The surface that the nanobody covered on its target, a bacterial polyketide cyclase, had two parts. One was a helical stretch bearing exposed aliphatic and aromatic side chains. Beside it lay strands and loops where polar groups mixed with hydrophobic ones.

Target sequence: MKSSTLTAQFPCDCKTVWDIVTNNENFEWRSDLSKIKIIDENRFDEYTRNGFVTHFRITAKEPYREYRFDMENQNMRGHWSGIFESCDGGTQIIFTEEVQVKNPIMNLFVKGYLKKQQTKYITDLREVIEKL

Starting nanobody: EVQLVESGGGLVQAGGSLRLSCAASGFTFSDYAMYWYRQAPGKQRVVVASIDFDGNTDYSNSVKGRFTISRDNAKNTVYLQMNSLKPEDTAVYYCARLPSLREYDSNHWGQGTQVTVSS

Backbone model:
């Protein structure tokens, strides 16, 4: 598996960031998505703007502390985690994503693609928080 | 629509050089990793060189030190500089775009460009 970890800080309390990150019914802050389909309390599907689907299964949800899920699509399977911690001036989140790609050529580029995706996510999250 | 058009192949004697070009259109070129692969008749395709969107490169052992991949994002073009060519480099060369992790694999590539290295 290849992994990418980014740490980001946000100028709001943990509850506020947690509520945004875990609310699958309000995903409009995500610039990369057209739809989230909630399947049940632990499963949801994310659709990109071109209709590409990724399947998610929540594996841990410890309020204001830890959010984990497994993910799978036709290109990869993986694990995602967010570790939330109150810090001076707001909230720190450590984002970790680990993936196993199905196309071996992609192994050389997985970390770069993960970082690009994580950076977009963090940018979107900062923007929605700044407009509160 | 994604289009990749390879050019620059030809007949060259062993020890010679060729520069291949791949013109890309129909997508945001700077957002994608690109690679060259080659295929000789009756053989499986083999990746020879790759370049990511940050400019990091990788090469197969058979071409390392002889081939250089580069990209010009302003021209939407990937290059393969091939030096010290050997008869075993004879193949059709294709460029390809690597899909992102959350994207359909649209394996579009052109007709390729023939490289023939004579002894």
């Amino acid at each position: 598996m290849k992994s990418s970890t980014l740490t980001a800080q946000f100028p709001c309390d943990c509850k506020t960031v947690w509520d945004i990150v875990t609310n699958n019914e309000n995903f409009e802050w995500r610039s990369d998505l057209s739809k989230i389909k909630i399947i049940d309390e632990n499963r949801f599907d994310e659709y990109t703007r071109n209709g590409f689907v990724t399947h998610f299964r929540i594996t841990a949800k410890e309020p204001y502390r830890e959010y984990r899920f497994d993910m799978e699509n036709q290109n990869m399977r993986g694990h995602w985690s967010g570790i939330f911690e109150s810090c001076d001036g707001g909230t720190q989140i450590i984002f970790t994503e680990e993936v196993q790609v199905k196309n071996p050529i992609m192994n050389l580029f997985v970390k770069g693609y993960l970082k690009k995706q994580q950076t977009k996510y963090i940018t979107d999250l900062r923007e929605v928080i700044e407009k509160l | 629509e994604v289009q990749l058009v390879e050019s620059g192949g030809g007949l060259v004697q062993a020890g010679g050089s060729l520069r291949l070009s791949c013109a890309a259109s129909g997508f945001t070129f700077s957002d994608y990793a690109m690679y060259w692969y080659r295929q000789a008749p009756g053989k499986q395709r083999v990746v020879v060189a790759s370049i990511d969107f940050d400019g990091n490169t990788d090469y197969s052992n058979s071409v390392k030190g002889r081939f250089t991949i580069s990209r010009d994002n302003a021209k939407n073009t990937v290059y393969l500089q091939m030096n010290s060519l050997k008869p075993e480099d004879t193949a059709v060369y294709y460029c390809a775009r690597l899909p992102s992790l959350r994207e359909y694999d649209s394996n579009h590539w052109g007709q390729g460009t023939q490289v023939t290295v004579s002894s």

Residues were numbered sequentially along each chain, without an antibody numbering scheme. Every structure was predicted, and the effect of each swap was inferred from the computed interface rather than measured.

In the starting binder, A33, Y35, V47, S50, D52, F53, D58 and L98 lay along the helical stretch, between them covering target I105, M106, L108, F109, G112, Y113 and K116. Binder D31 formed a salt bridge with that lysine. In CDR3, the backbone of L101 hydrogen-bonded to target N73 and N75, R102 paired with target D32 and E46, and Y104 rested on target G51 and F52. This sequence was the initial working design, the best so far, to which each step's swaps were applied.

The first step made D58L/P99Y/S100W/R102Q, which was predicted to be tolerated, with no real gain. Binder Q102 gave up arginine's salt bridges and hydrogen-bonded to target Q117. Binder W100 spread over target Y113, K116 and Q117, while Y99 gained a hydrogen bond to target N103 and L58 stayed against target L108. Gains and losses may have cancelled, and the working design was unchanged.

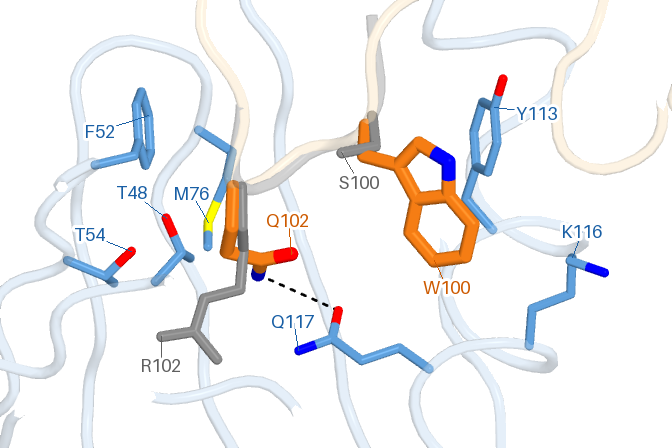
R102Q and S100W near target F52, Y113 and Q117, with old side chains in gray, new ones in orange and target residues in blue. In every panel, a dashed line is a polar contact in that particular model; the text goes by what most predictions agree on, which may be fewer bonds.

With R102H/E103W, the modelled interface deteriorated sharply. The swaps replaced the arginine that had paired with target D32 and E46, and put a bulky ring on a residue whose backbone had bonded to target N75. The variant could not be placed reliably, so the cause stayed uncertain.

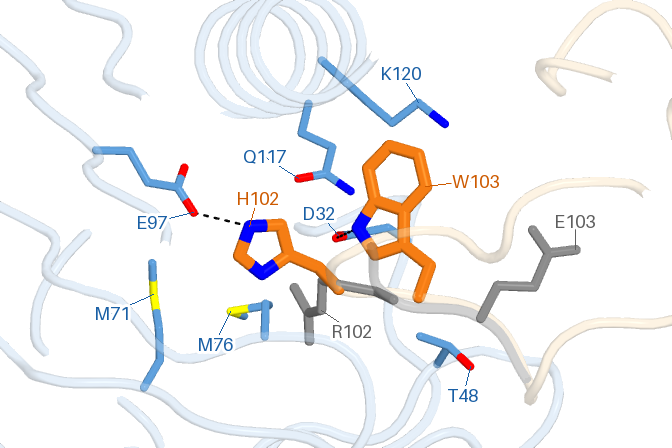
R102H and E103W near target D32, M76 and E97.

The predicted effect of D31T/L101R was strongly negative. Threonine could not keep the salt bridge to target K116, and arginine brought a charge where leucine had nestled among target M106, Y113 and L114. Burying a charge is usually costly, although no trustworthy structure emerged to show that this happened.

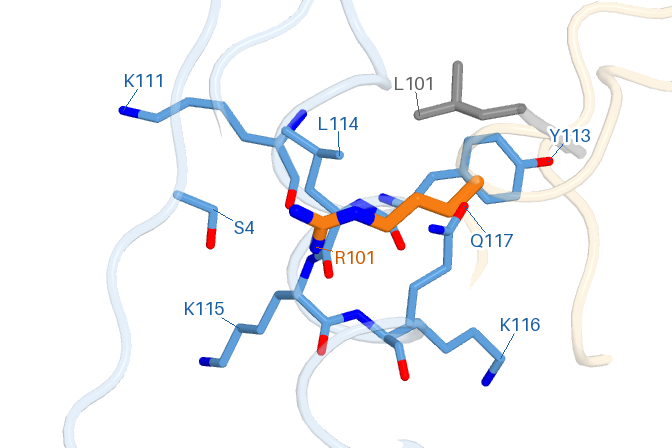
L101R, with the variant laid onto the earlier design's pose, near target Y113, L114 and Q117.

At the same positions, D31S/L101W was expected to hurt. Binder W101 kept the backbone hydrogen bonds and reached further, to target M76, V110 and Q117. However, S31 only grazed target K116, and binder R102 lost its links to target E46 and T54. The larger ring may have shifted the loop, but its effect could not be separated from the loss of the salt bridge at D31.

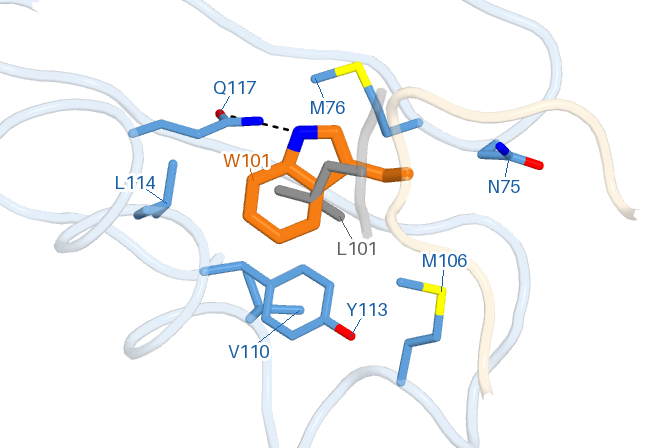
L101W among target M76, M106, V110 and Y113.

The next step, F53T/P99W/Y104I, was predicted to be severely damaging. It removed the aromatic rings that had covered target Y113 and K116 on one side and target F52 on the other, along with a proline that restricted the CDR3 backbone. Lost packing was a plausible cause, though the new contacts were too uncertain to read.

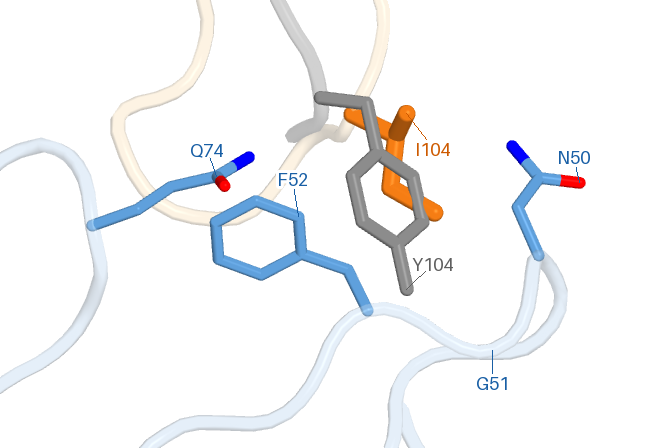
Y104I beside target G51, F52 and Q74.

L98G/R102M had a negative predicted effect. Binder L98 had lain across target I105, M106 and F109, and glycine offered no side chain to cover them. Methionine kept much of arginine's length but none of its charge. With no dependable placement of the binder, neither swap could be singled out.

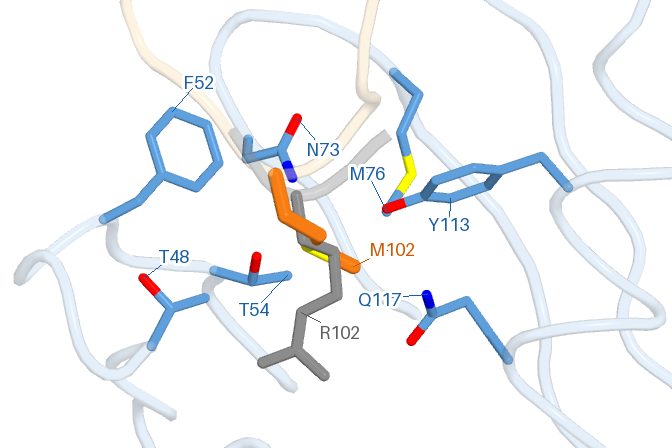
R102M near target F52, T54 and M76.

When D31S/L98F/S100Y/L101A was tried, the modelled interface deteriorated. Alanine offered little of the hydrophobic surface that L101 had presented to target M106 and L114, serine lacked a charge for target K116, and CDR3 had new rings to accommodate. Any of these might have mattered, as the variant's position was unresolved.

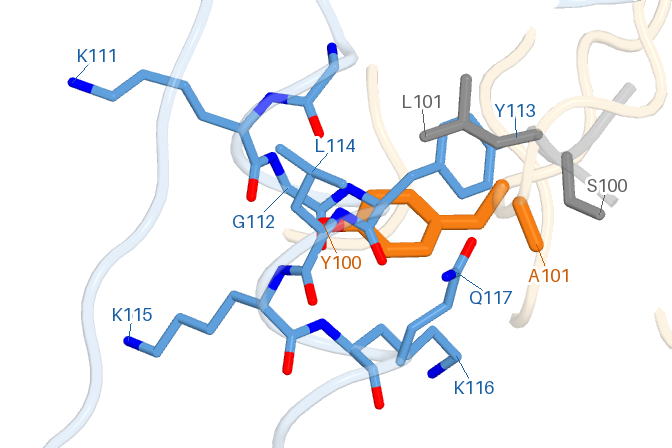
L101A and S100Y, with the variant superimposed on the earlier design's pose, near target V110, Y113 and L114.

A33Y/S100H/E103I/Y104Q was expected to hurt badly. Binder A33 and S100 had both been small residues close against target Y113, so rings at both sites may have crowded it. Glutamine also removed the aromatic partner of target F52. These remained inferences from the old contacts, because no reliable new arrangement appeared.

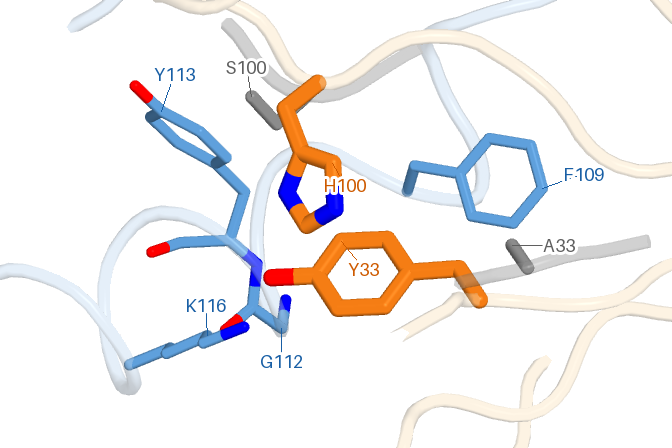
A33Y and S100H near target F109, Y113 and K116.

For D31Y/F53L/R102Y/Y104L, the predicted effect was negative. The step removed the binder's salt-bridging side chains and exchanged the rings on target Y113 and F52 for leucines. The complex was too uncertain to show what the new residues did, and the starting sequence remained the working design.

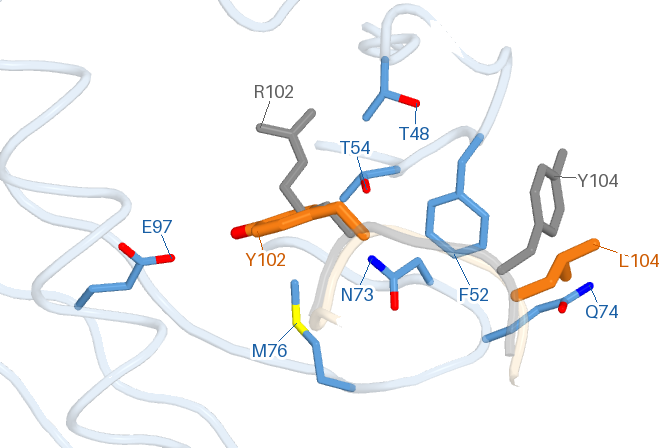
R102Y and Y104L near target F52, Q74, M76 and E97.

With D58H/R102Y/S106R, the modelled interface improved. Binder R102 had made salt bridges but had also sat near the like charge of target R30. Y102 instead lay against target F52, T54, M76 and Q117 and hydrogen-bonded to target E97, suggesting that a neutral ring with a polar tip suited this mixed surface. Binder H58 touched target F109 as well as L108, while R106 made no lasting contact. Tyrosine had also been present in the previous step, so the accompanying swaps evidently mattered. All three swaps entered the working design.

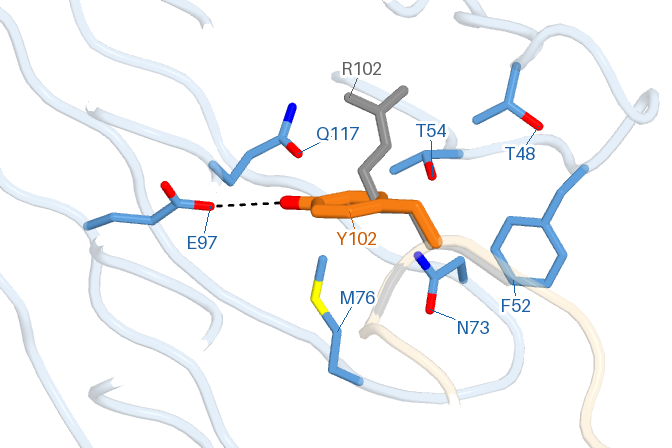
R102Y among target F52, T54, M76, E97 and Q117.

On this new background, D31E/S50M/L101E was predicted to be highly damaging. Binder L101 had been surrounded by target M76, V99, M106 and L114, an unfavorable setting for a carboxylate. The result echoed the step containing L101R and suggested that this site disfavored either charge. The binder's placement was doubtful, however, and M50 might also have crowded target F109.

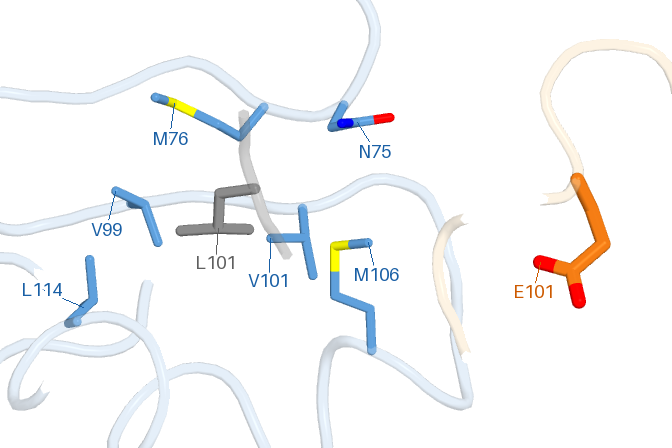
L101E, with the variant laid onto the earlier design's pose, near target M76, V99, M106 and L114.

A33I/L98P/Y104P/R106Y was expected to hurt. Binder I33 still met target F109 and Y113, and P104 still met target F52. P98, however, lost leucine's packing on target I105, M106 and F109, as well as its backbone hydrogen bond to target Y113. Binder L101 also drew away from target M76 and L114. Proline, which has no backbone NH and restricts chain geometry, may have distorted the start of CDR3.

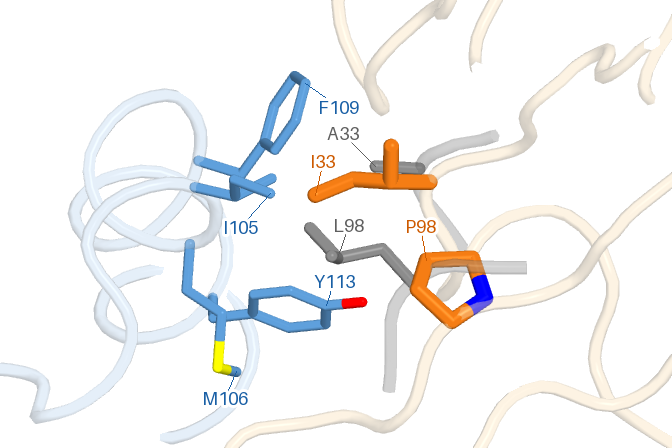
L98P and A33I beside target I105, M106, F109 and Y113.

The predicted effect of A33I/D54N/S100G/Y104P was strongly positive. The branched side chain of I33 reached target M106 as well as F109, P104 stayed on target F52, and N54 had no steady partner. G100 only brushed the target, but its neighbor L101 gained packing on target V101 and Y113 and a backbone hydrogen bond to the latter, while binder L98 lost its own bond to that tyrosine. Glycine's flexibility may have let the loop settle more closely.

All four swaps were carried into the working design. Since A33I and Y104P had also appeared in the preceding step, the contrast pointed to keeping L98 and R106, adding G100 and N54, or some combination of these.

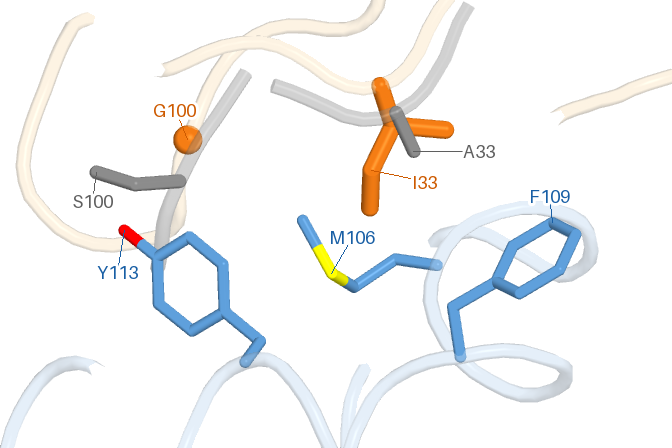
A33I and S100G beside target M106, F109 and Y113.

After S50W/F53L/H58I/D105H, the modelled interface deteriorated greatly. Binder W50 reached target I105 as well as F109, but binder Y35, V47 and L98 all lost their hold on that isoleucine. L53 and H105 kept their predecessors' partners, and I58 added target F109. The bulky tryptophan may have propped the surfaces apart, gaining contact at its neighbors' expense.

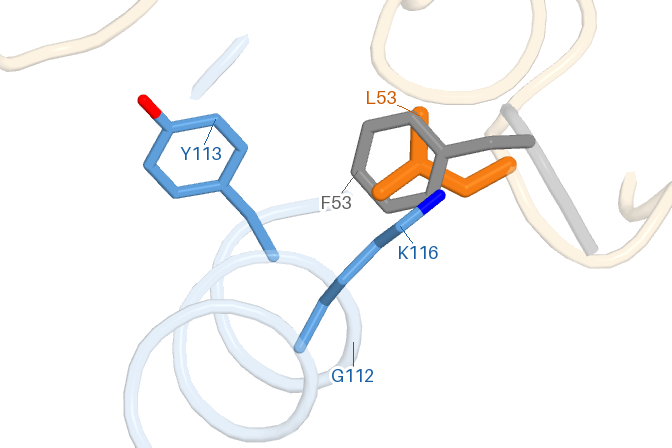
F53L beside target G112, Y113 and K116.

S50D/F53S/N56F was expected to hurt considerably. Binder S50 and N56 had both touched target F109, so the step put a charge and a large ring beside that hydrophobic residue. Serine also lacked the surface that F53 had laid over target Y113 and K116. No convincing complex was obtained to distinguish these explanations.

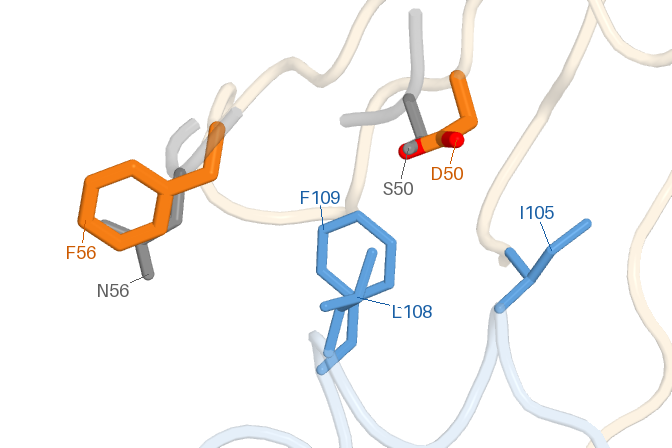
S50D and N56F near target I105, L108 and F109.

D105P/N107D was predicted to be advantageous. Binder D105 had only skimmed target N75 and N103, whereas P105 rested against target Q74. The backbone of binder G100 gained a hydrogen bond to target N75, and F53 regained target G112. Consecutive prolines may have steadied CDR3, though an indirect contribution from D107, which made no persistent contact, was also possible. Both swaps joined the working design.

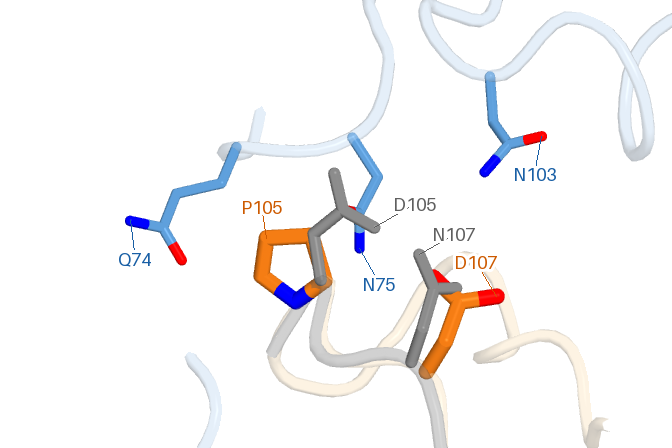
D105P and N107D with target Q74, N75 and N103.

D31R/F53W/P105L had a negative predicted effect. Arginine replaced the acidic partner of target K116 with a like charge, and the salt bridge disappeared. Binder L105 lost proline's contact with target Q74, while W53 covered the same residues as phenylalanine had. Either loss could have explained the decline.

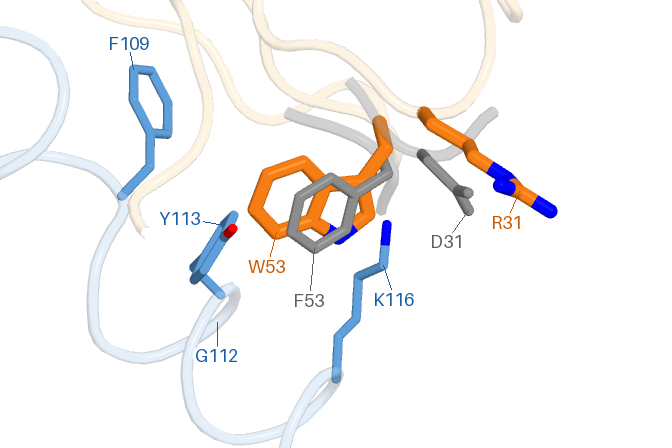
F53W and D31R near target G112, Y113 and K116.

I33A/H58Y/Y102N/R106K was predicted to be very damaging. Binder N102 hydrogen-bonded to target N73 but lost tyrosine's bond to target E97 and its packing on target M76 and Y113. A33 no longer reached target M106, and binder L101 slipped from target M76 and V101. A new hydrogen bond from Y58 to the backbone of target L108 apparently did not make up for the shorter side chains, and the swaps were discarded.

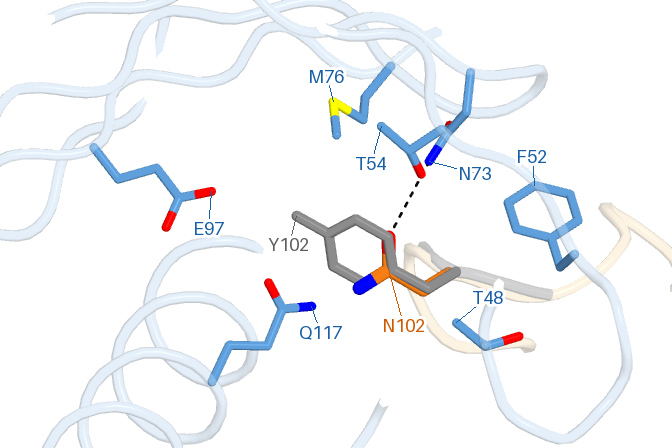
Y102N near target N73, M76 and E97.

The best design overall was therefore the one reached with D105P/N107D. It carried A33I/D54N/D58H/S100G/R102Y/Y104P/D105P/S106R/N107D, and its modelled interface was confidently placed and greatly improved over the start.

Final nanobody: EVQLVESGGGLVQAGGSLRLSCAASGFTFSDYIMYWYRQAPGKQRVVVASIDFNGNTHYSNSVKGRFTISRDNAKNTVYLQMNSLKPEDTAVYYCARLPGLYEPPRDHWGQGTQVTVSS

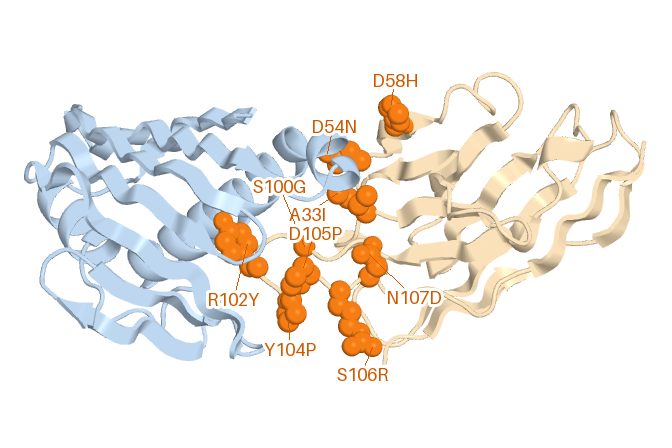
The whole final complex, with the target in pale blue, the binder in pale orange and side chains that differ from the start as orange spheres.

Against this target, the predictions favored a close hydrophobic fit along the helical stretch. Binder I33 and L98 supplied aliphatic side chains for target I105, M106 and F109, supported by binder Y35 and V47. Binder F53 laid a ring over target Y113 and K116, with an acid at binder position 31 pairing with that lysine.

In CDR3, they favored leucine at 101 among target M76, V101, M106 and Y113, and tyrosine at 102, long enough to pack against target M76 and hydrogen-bond to target E97. The preferred loop had glycine at 100, prolines at 104 and 105, and a backbone that bonded to target N73 and N75.

The predictions disfavored designs with a charge or a very different size at binder position 101, a replacement for L98 or F53, a bulky or charged residue at 50, or no acid at 31. Because every step combined several swaps, these preferences described patterns across designs, and none isolated the effect of a single residue.